# Nanobody replacements at a helical site on a carboxymuconolactone decarboxylase family protein

An arginine stands out on this face of the target, a bacterial carboxymuconolactone decarboxylase family protein, among helices rich in alanine and valine. All structures are predictions, and every effect on binding is computed from them rather than measured.

Target: MPENENNRLKRGQAKLQEVDAEAATNVMLGLTDVAPDIATYIEEFAFGDIYSRSGLDLKQREMITVTSLLTQGDTAAQLAVHINGCLNVGLTKQEVVESFIQCLPYVGFPKVLNAVAVAKRVFASRK

Starting nanobody: EVQLLESGGGLVQPGGSLRLSCAASGRISSSSFMAWFRQAPGKERELVSEIFEAVYTLYADSVKGRFTISRDNSKNTLYLQMNSLKPEDTAVYYCNALRLGEFGPFDYWGQGTLVTVSS

A model of the two together, with the target as the first chain:
Amino acid sequence: MPENENNRLKRGQAKLQEVDAEAATNVMLGLTDVAPDIATYIEEFAFGDIYSRSGLDLKQREMITVTSLLTQGDTAAQLAVHINGCLNVGLTKQEVVESFIQCLPYVGFPKVLNAVAVAKRVFASRK
Amino acid sequence: EVQLLESGGGLVQPGGSLRLSCAASGRISSSSFMAWFRQAPGKERELVSEIFEAVYTLYADSVKGRFTISRDNSKNTLYLQMNSLKPEDTAVYYCNALRLGEFGPFDYWGQGTLVTVSS
Repeated sequence: MPENENNRLKRGQAKLQEVDAEAATNVMLGLTDVAPDIATYIEEFAFGDIYSRSGLDLKQREMITVTSLLTQGDTAAQLAVHINGCLNVGLTKQEVVESFIQCLPYVGFPKVLNAVAVAKRVFASRK
Repeated sequence: EVQLLESGGGLVQPGGSLRLSCAASGRISSSSFMAWFRQAPGKERELVSEIFEAVYTLYADSVKGRFTISRDNSKNTLYLQMNSLKPEDTAVYYCNALRLGEFGPFDYWGQGTLVTVSS
């Protein structure tokens, strides 16, 4: 049976708070004037549906997310949000860096070095 | 190539305000983070605040609620509004642009502007 829209939104909001409450607020505020429906899709679909599936835990999901964003490139803001999310859900700084190193044979040095540069900035903010 | 020039530093009493500006010459990519760092005498340089377009901002805990970062793309200028200044805010403030490109990352740094908070 299809899940009602209110449950997906509430679950997504709670999951997003668990991953990165501060960054979620910044993204939502940036979308309110122009594309509020995109903010809803982020909450309902990305976090309410995908991040809330039982097959992987949040550490595994954040690791996949940051390596996917690294691979895509041109995703610096989203990458920063999700590197912060990695730390919030319990990955260590070393585990984040190792996940980037794992990408080297498949994506090359420039994209990995870009991701490491973003990670250094996020790490510096989390004294 | 990008060149960054800070201005707006000076001497101010505790509780006062200053507005720092960073004028950029040259092309700043939309995929760049811009930031303010500061370095107090005898201390390591630390991130104060950063901004990526209108989507992402970050503040060090020590300045939250007192400092506001903003960017005017039409003037190619980064700002830092500093309110309720404290003696511990005394430092040289550096403008930074982190460009992420096809060939990897590159940091651009300004020369710095001195902010002194003292009675």

Numbering is sequential along each chain, not by an antibody scheme. The arginine, target R121, forms salt bridges with binder E50 and D107, hydrogen-bonds to binder N96, and lies against binder F37 and L98. Each design modifies the working design, the best so far, which is initially the starting nanobody.

## V55I+N96A

V55I+N96A ranks far lower, and no reliable complex is predicted. In CDR2, V55 only grazes target N26 and V27, whereas N96 in CDR3 hydrogen-bonds to target R121. Alanine cannot make that bond, a plausible cause, though the two replacements are not separated.

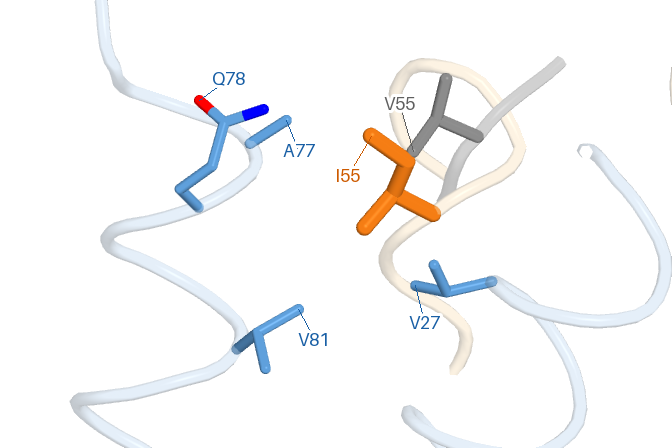
V55I near target V27, A77 and V81, with the old side chain gray, the new one orange and target residues blue. Throughout, dashed lines are the polar contacts of just the one model drawn; a bond that most other predictions lack is treated as absent in the text.

## G104T+P105F

The calculation strongly disfavors G104T+P105F and settles on no dependable pose. P105 rests on target L113, N114 and A117, with G104 at the margin of that patch. Replacing both may alter the turn of CDR3 or crowd it against the helix.

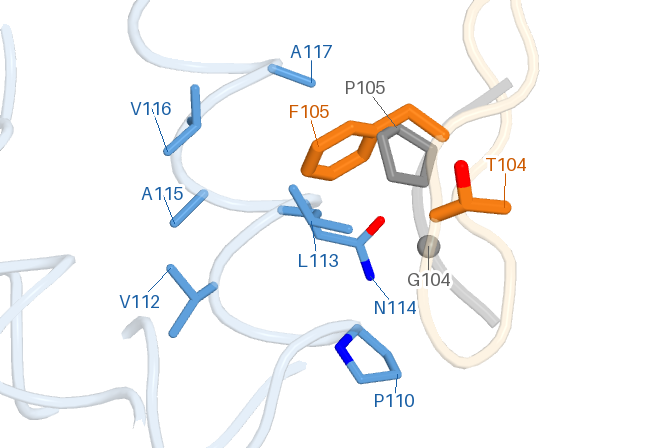
G104T+P105F overlaid on the earlier pose, beside target P110, L113, N114 and A117.

## T57I+L100W+E102D+G104K

T57I+L100W+E102D+G104K is a much poorer predicted binder, with an uncertain pose. Beforehand, the T57 backbone hydrogen-bonds to target N26, L100 lies against target N114, and E102 and G104 skim target P110. The added bulk may not fit, but no single replacement can be blamed.

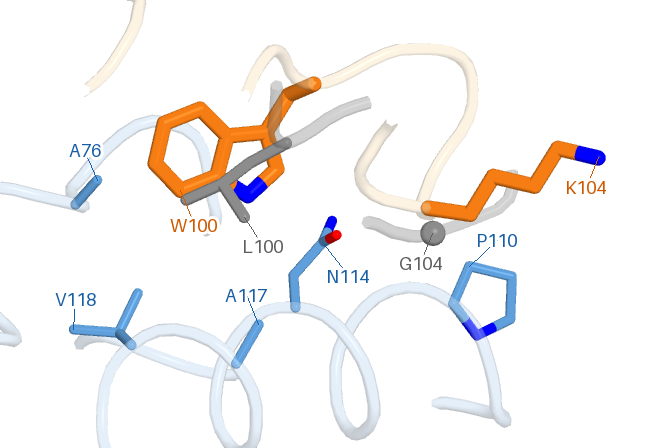
L100W and G104K overlaid on the earlier pose, near target P110, N114 and V118.

## V55G+E102R

V55G+E102R ranks higher and becomes the working design. Both positions remain peripheral, near target N26 and P110 respectively. The changes appear elsewhere: binder Y56 gains packing and a hydrogen bond with target D20, F52 shifts from target A76 to A80, and F33 leaves target A80 and V118. Glycine may let CDR2 settle differently, although the charge reversal could also contribute.

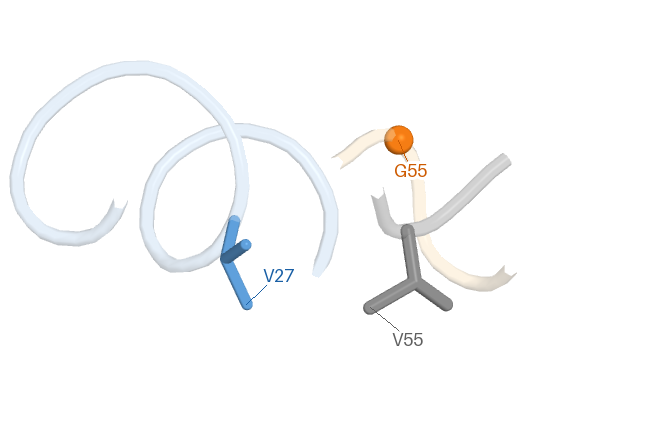
V55G beside target V27.

## L58N+L100I

Predicted affinity is lower with L58N+L100I. In CDR2, L58 covers target V122 and S125, but asparagine keeps only S125, and binder Y56 loses target D20. I100 adds target A76 and V118 to its N114 contact, which apparently does not offset the losses around CDR2.

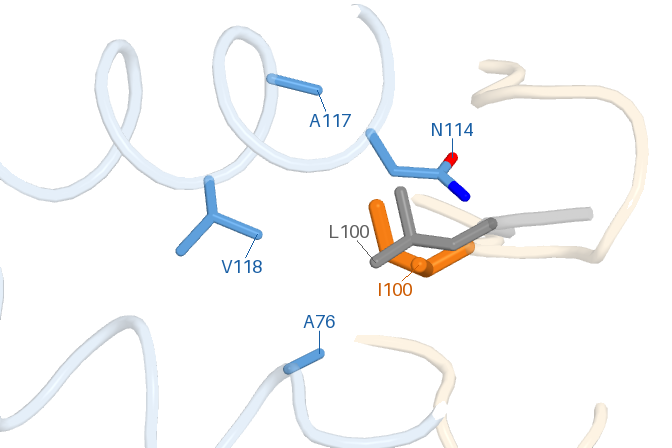
L100I among target A76, N114, A117 and V118.

## E50Q+Y56T+L100H+D107W

E50Q+Y56T+L100H+D107W ranks far lower and cannot be placed with confidence. It removes both acids paired with target R121 and alters the side chain against target N114. Threonine is also too short to replace Y56, which spans target D20, E22, A23, V27, A80 and V81 and hydrogen-bonds to D20 and N84. Any of these losses could matter.

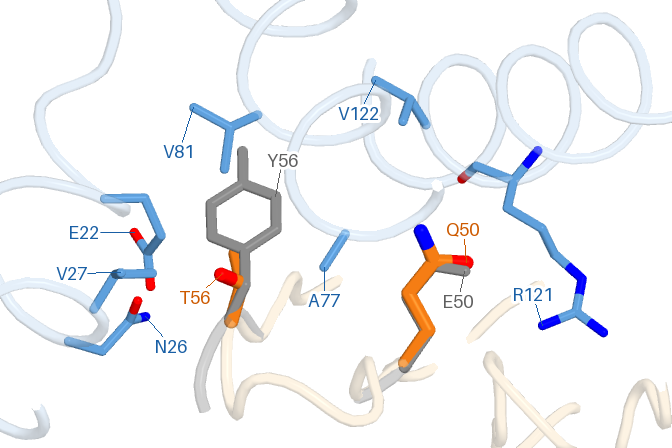
Y56T and E50Q overlaid on the earlier pose, with target E22, V27, V81 and R121.

## F52V+P105I

F52V+P105I is heavily disfavored by the calculation. In CDR2, V52 keeps target A77 but loses A80, while in CDR3, I105 keeps target L113 but loses N114 and A117. Binder Y56 also slips from target D20 and V27. Both loops appear to fit less closely, despite new F33 contacts with target V118 and R121.

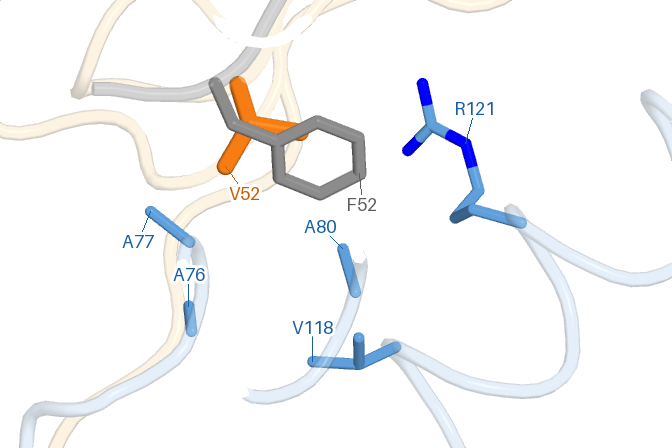
F52V near target A76, A77 and A80.

## F33I+E50A+Y56F+D107L

Predicted affinity is far lower for F33I+E50A+Y56F+D107L, which yields no trustworthy pose. The aromatic ring against target A76 is removed, along with the hydroxyl that lets Y56 bond to target D20 and N84. Both salt bridges to target R121 are again eliminated, suggesting that its charge needs acidic partners.

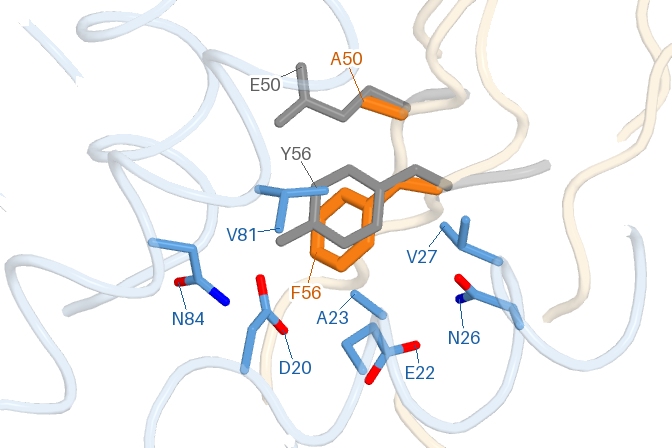
Y56F and E50A overlaid on the earlier pose, with target D20, V27, V81 and N84.

## L98E+R102S

L98E+R102S is a poorer predicted binder. In CDR3, E98 gains a salt bridge with target R121 but gives up the leucine's packing on A117 and R121, while position 102 stays marginal. With acids already around the arginine, nonpolar cover may be worth more than another charge.

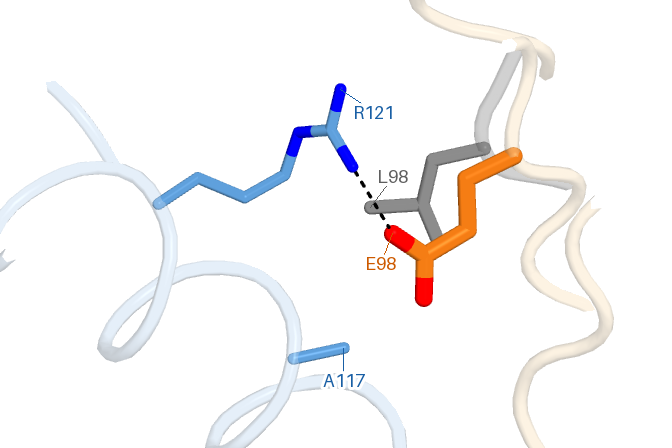
L98E beside target A117 and R121.

## F33I+F52Y+E53S+G104A

F33I+F52Y+E53S+G104A ranks about level with the working design and is not retained. Y52 adds target A76 to A77 and A80, while I33 loosens from A76, and S53 and A104 contribute little contact. Binder K64 gains a salt bridge with target E22, but Y56 loses target D20 and E22. These shifts may cancel.

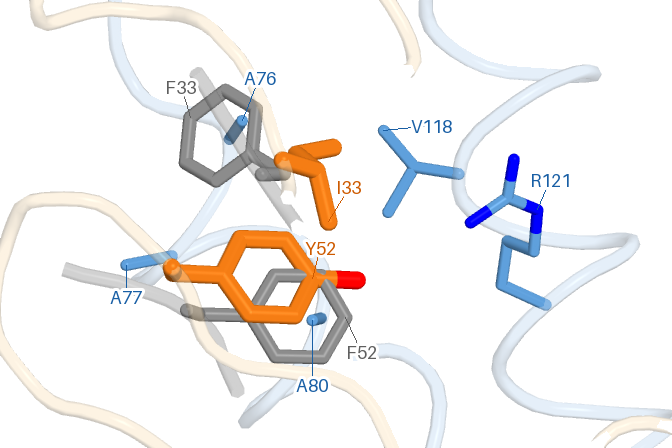
F52Y and F33I near target A76, A77, A80 and V118.

## L58T+G104S

The calculation ranks L58T+G104S far lower. Threonine loses target V122 and scarcely reaches S125, and S104 only brushes target L113 and N114. As with L58N, binder Y56 loses target D20, so the leucine may help seat CDR2. The contacts do not fully explain so large a drop.

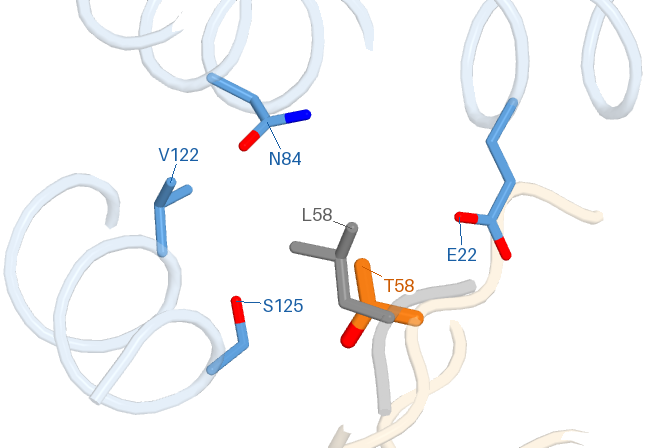
L58T near target E22, V122 and S125.

## F52Y+A54N

F52Y+A54N is a better predicted binder and is carried forward. Y52 again covers target A76, A77 and A80, and N54 packs against A77, whereas alanine merely approached target V27. Binder F37 regains target R121, and this time Y56 keeps its contacts. The larger side chains probably fill space over the small alanines, though their shares are unresolved.

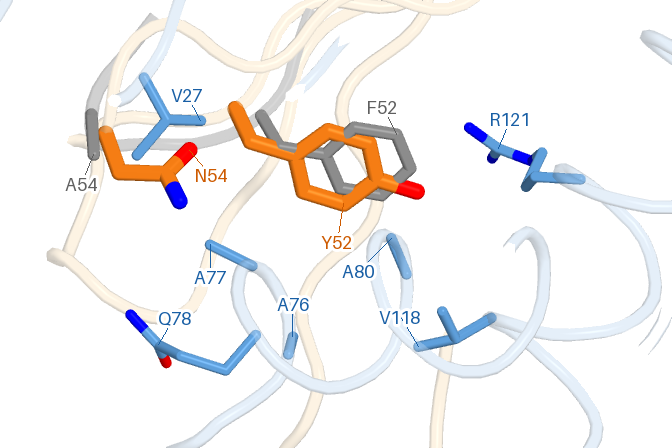
F52Y+A54N near target V27, A76, A77 and A80.

## F33A+E53S+R102K+D107E

The calculation favors F33A+E53S+R102K+D107E, making it the working design. E107 preserves the salt bridge with target R121, while S53 and K102 stay peripheral. In CDR1, A33 gives up target A76, and binder F37 loses R121, but Y52 now reaches target V118. Removing the F33 ring may leave the tyrosine more room.

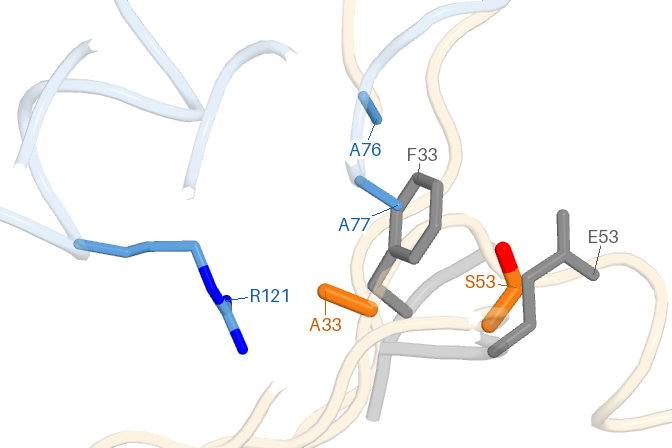
F33A and E53S near target A76, A77 and R121.

## S32D+Y52L+L58F+G104R

S32D+Y52L+L58F+G104R ranks lower. D32 gains packing on target A76 and R104 stays marginal, but L52 loses target V118. F58 gives up the leucine's close fit with target E22, V122 and S125, and binder Y56 loses D20 and E22. Hydrophobicity alone seems insufficient at these CDR2 positions, where shape may also count.

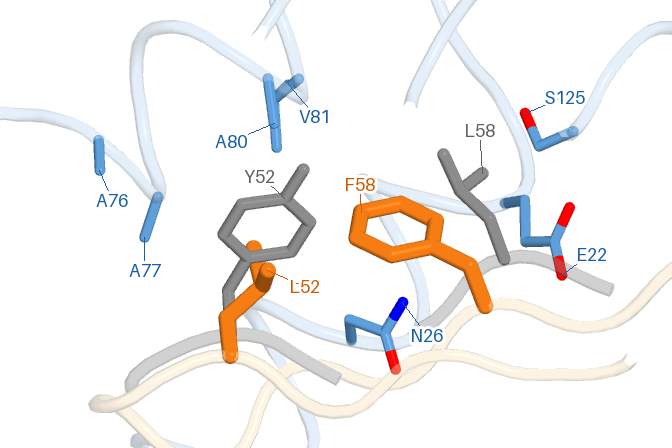
Y52L and L58F with target E22, A77, A80 and S125.

## A35T+T57E+L58I+L98I

Predicted affinity is lower after A35T+T57E+L58I+L98I. T35 adds a hydrogen bond to target R121, but E57 loses the threonine's bonds to target N26. I58 drops target E22 and V122, and I98 drops target A117. Branching closer to the backbone may keep isoleucine from reaching the surfaces that leucine covers.

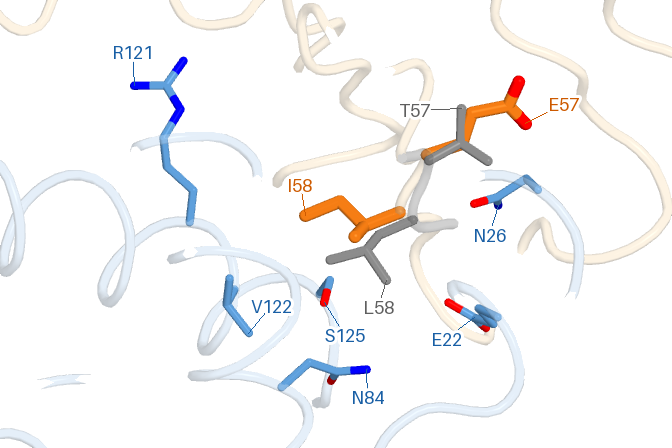
L58I and T57E near target E22, N26, V122 and S125.

## S29P+S32A+L100A+F103A

S29P+S32A+L100A+F103A is favored by the calculation and is adopted. P29 and A32 in CDR1 make no persistent target contact, A100 still meets target N114, and A103 remains at the edge of target P110. Binder F37, L47 and L58 close on target R121, although T57 loses hydrogen bonding to target N26 and L47 leaves S125. The benefit seems indirect, perhaps because a trimmer CDR3 lets the framework settle.

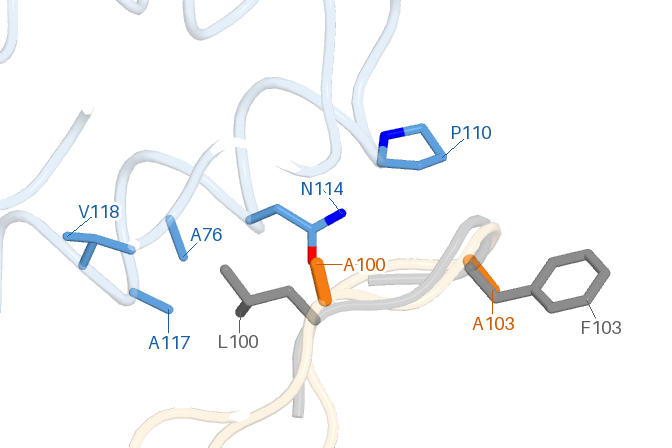
L100A and F103A near target P110, N114 and V118.

## N54D+R99K+A100L+G104F

N54D+R99K+A100L+G104F is a far poorer predicted binder. In the working design, N54 hydrogen-bonds to the backbone of target A77. Aspartate keeps the packing but loses that bond, probably because it lacks the amide donor. K99 drifts from the target, and L100 and F104 add no close contacts. Binder L47 and L58 leave target R121 and P105 leaves N114, losses that renewed T57 bonds to target N26 apparently cannot offset.

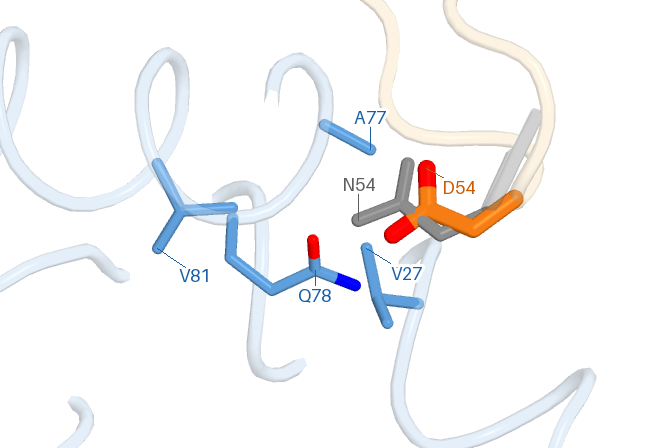
N54D beside target V27, A77, Q78 and V81.

## The resulting nanobody

The best design carries S29P+S32A+F33A+F52Y+E53S+A54N+V55G+L100A+E102K+F103A+D107E. It ranks far higher than the starting nanobody, and its interface is predicted with confidence.

Final sequence: EVQLLESGGGLVQPGGSLRLSCAASGRIPSSAAMAWFRQAPGKERELVSEIYSNGYTLYADSVKGRFTISRDNSKNTLYLQMNSLKPEDTAVYYCNALRAGKAGPFEYWGQGTLVTVSS

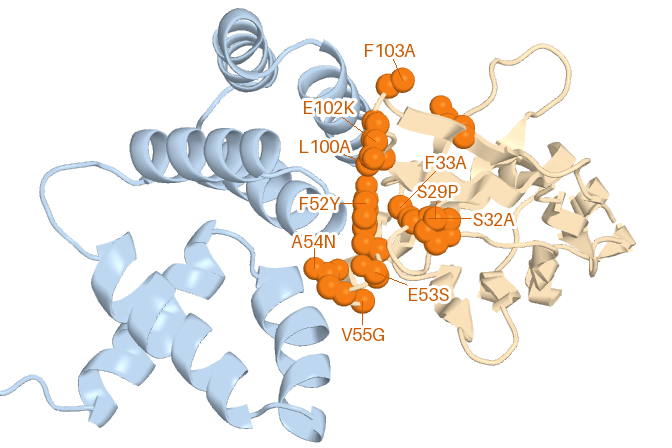
The whole final complex, with the target pale blue, the binder pale orange and side chains that differ from the start as orange spheres.

## What the target favors

The predictions favor enclosing target R121 with acids at binder positions 50 and 107, a hydrogen bond from N96, and nonpolar cover from F37, L47, L58 and L98. In CDR2, they favor tyrosine at 52 over the target's alanines and V118, asparagine at 54 against the A77 backbone, and tyrosine at 56 reaching D20 and N84. Leucine at 58 suits target V122 and S125 better than any alternative tried. In CDR3, the G101 backbone and P105 hold the helix around target N114, and small side chains suffice at binder positions 100 and 103, as at 33 and 55 in the other loops.

Because replacements come in groups, these preferences remain inferences. The calculations argue against removing the acids around target R121, trading packing there for another charge, and replacing binder Y56, L58 or P105. They also disfavor bulk at binder position 104 and an acid at 54.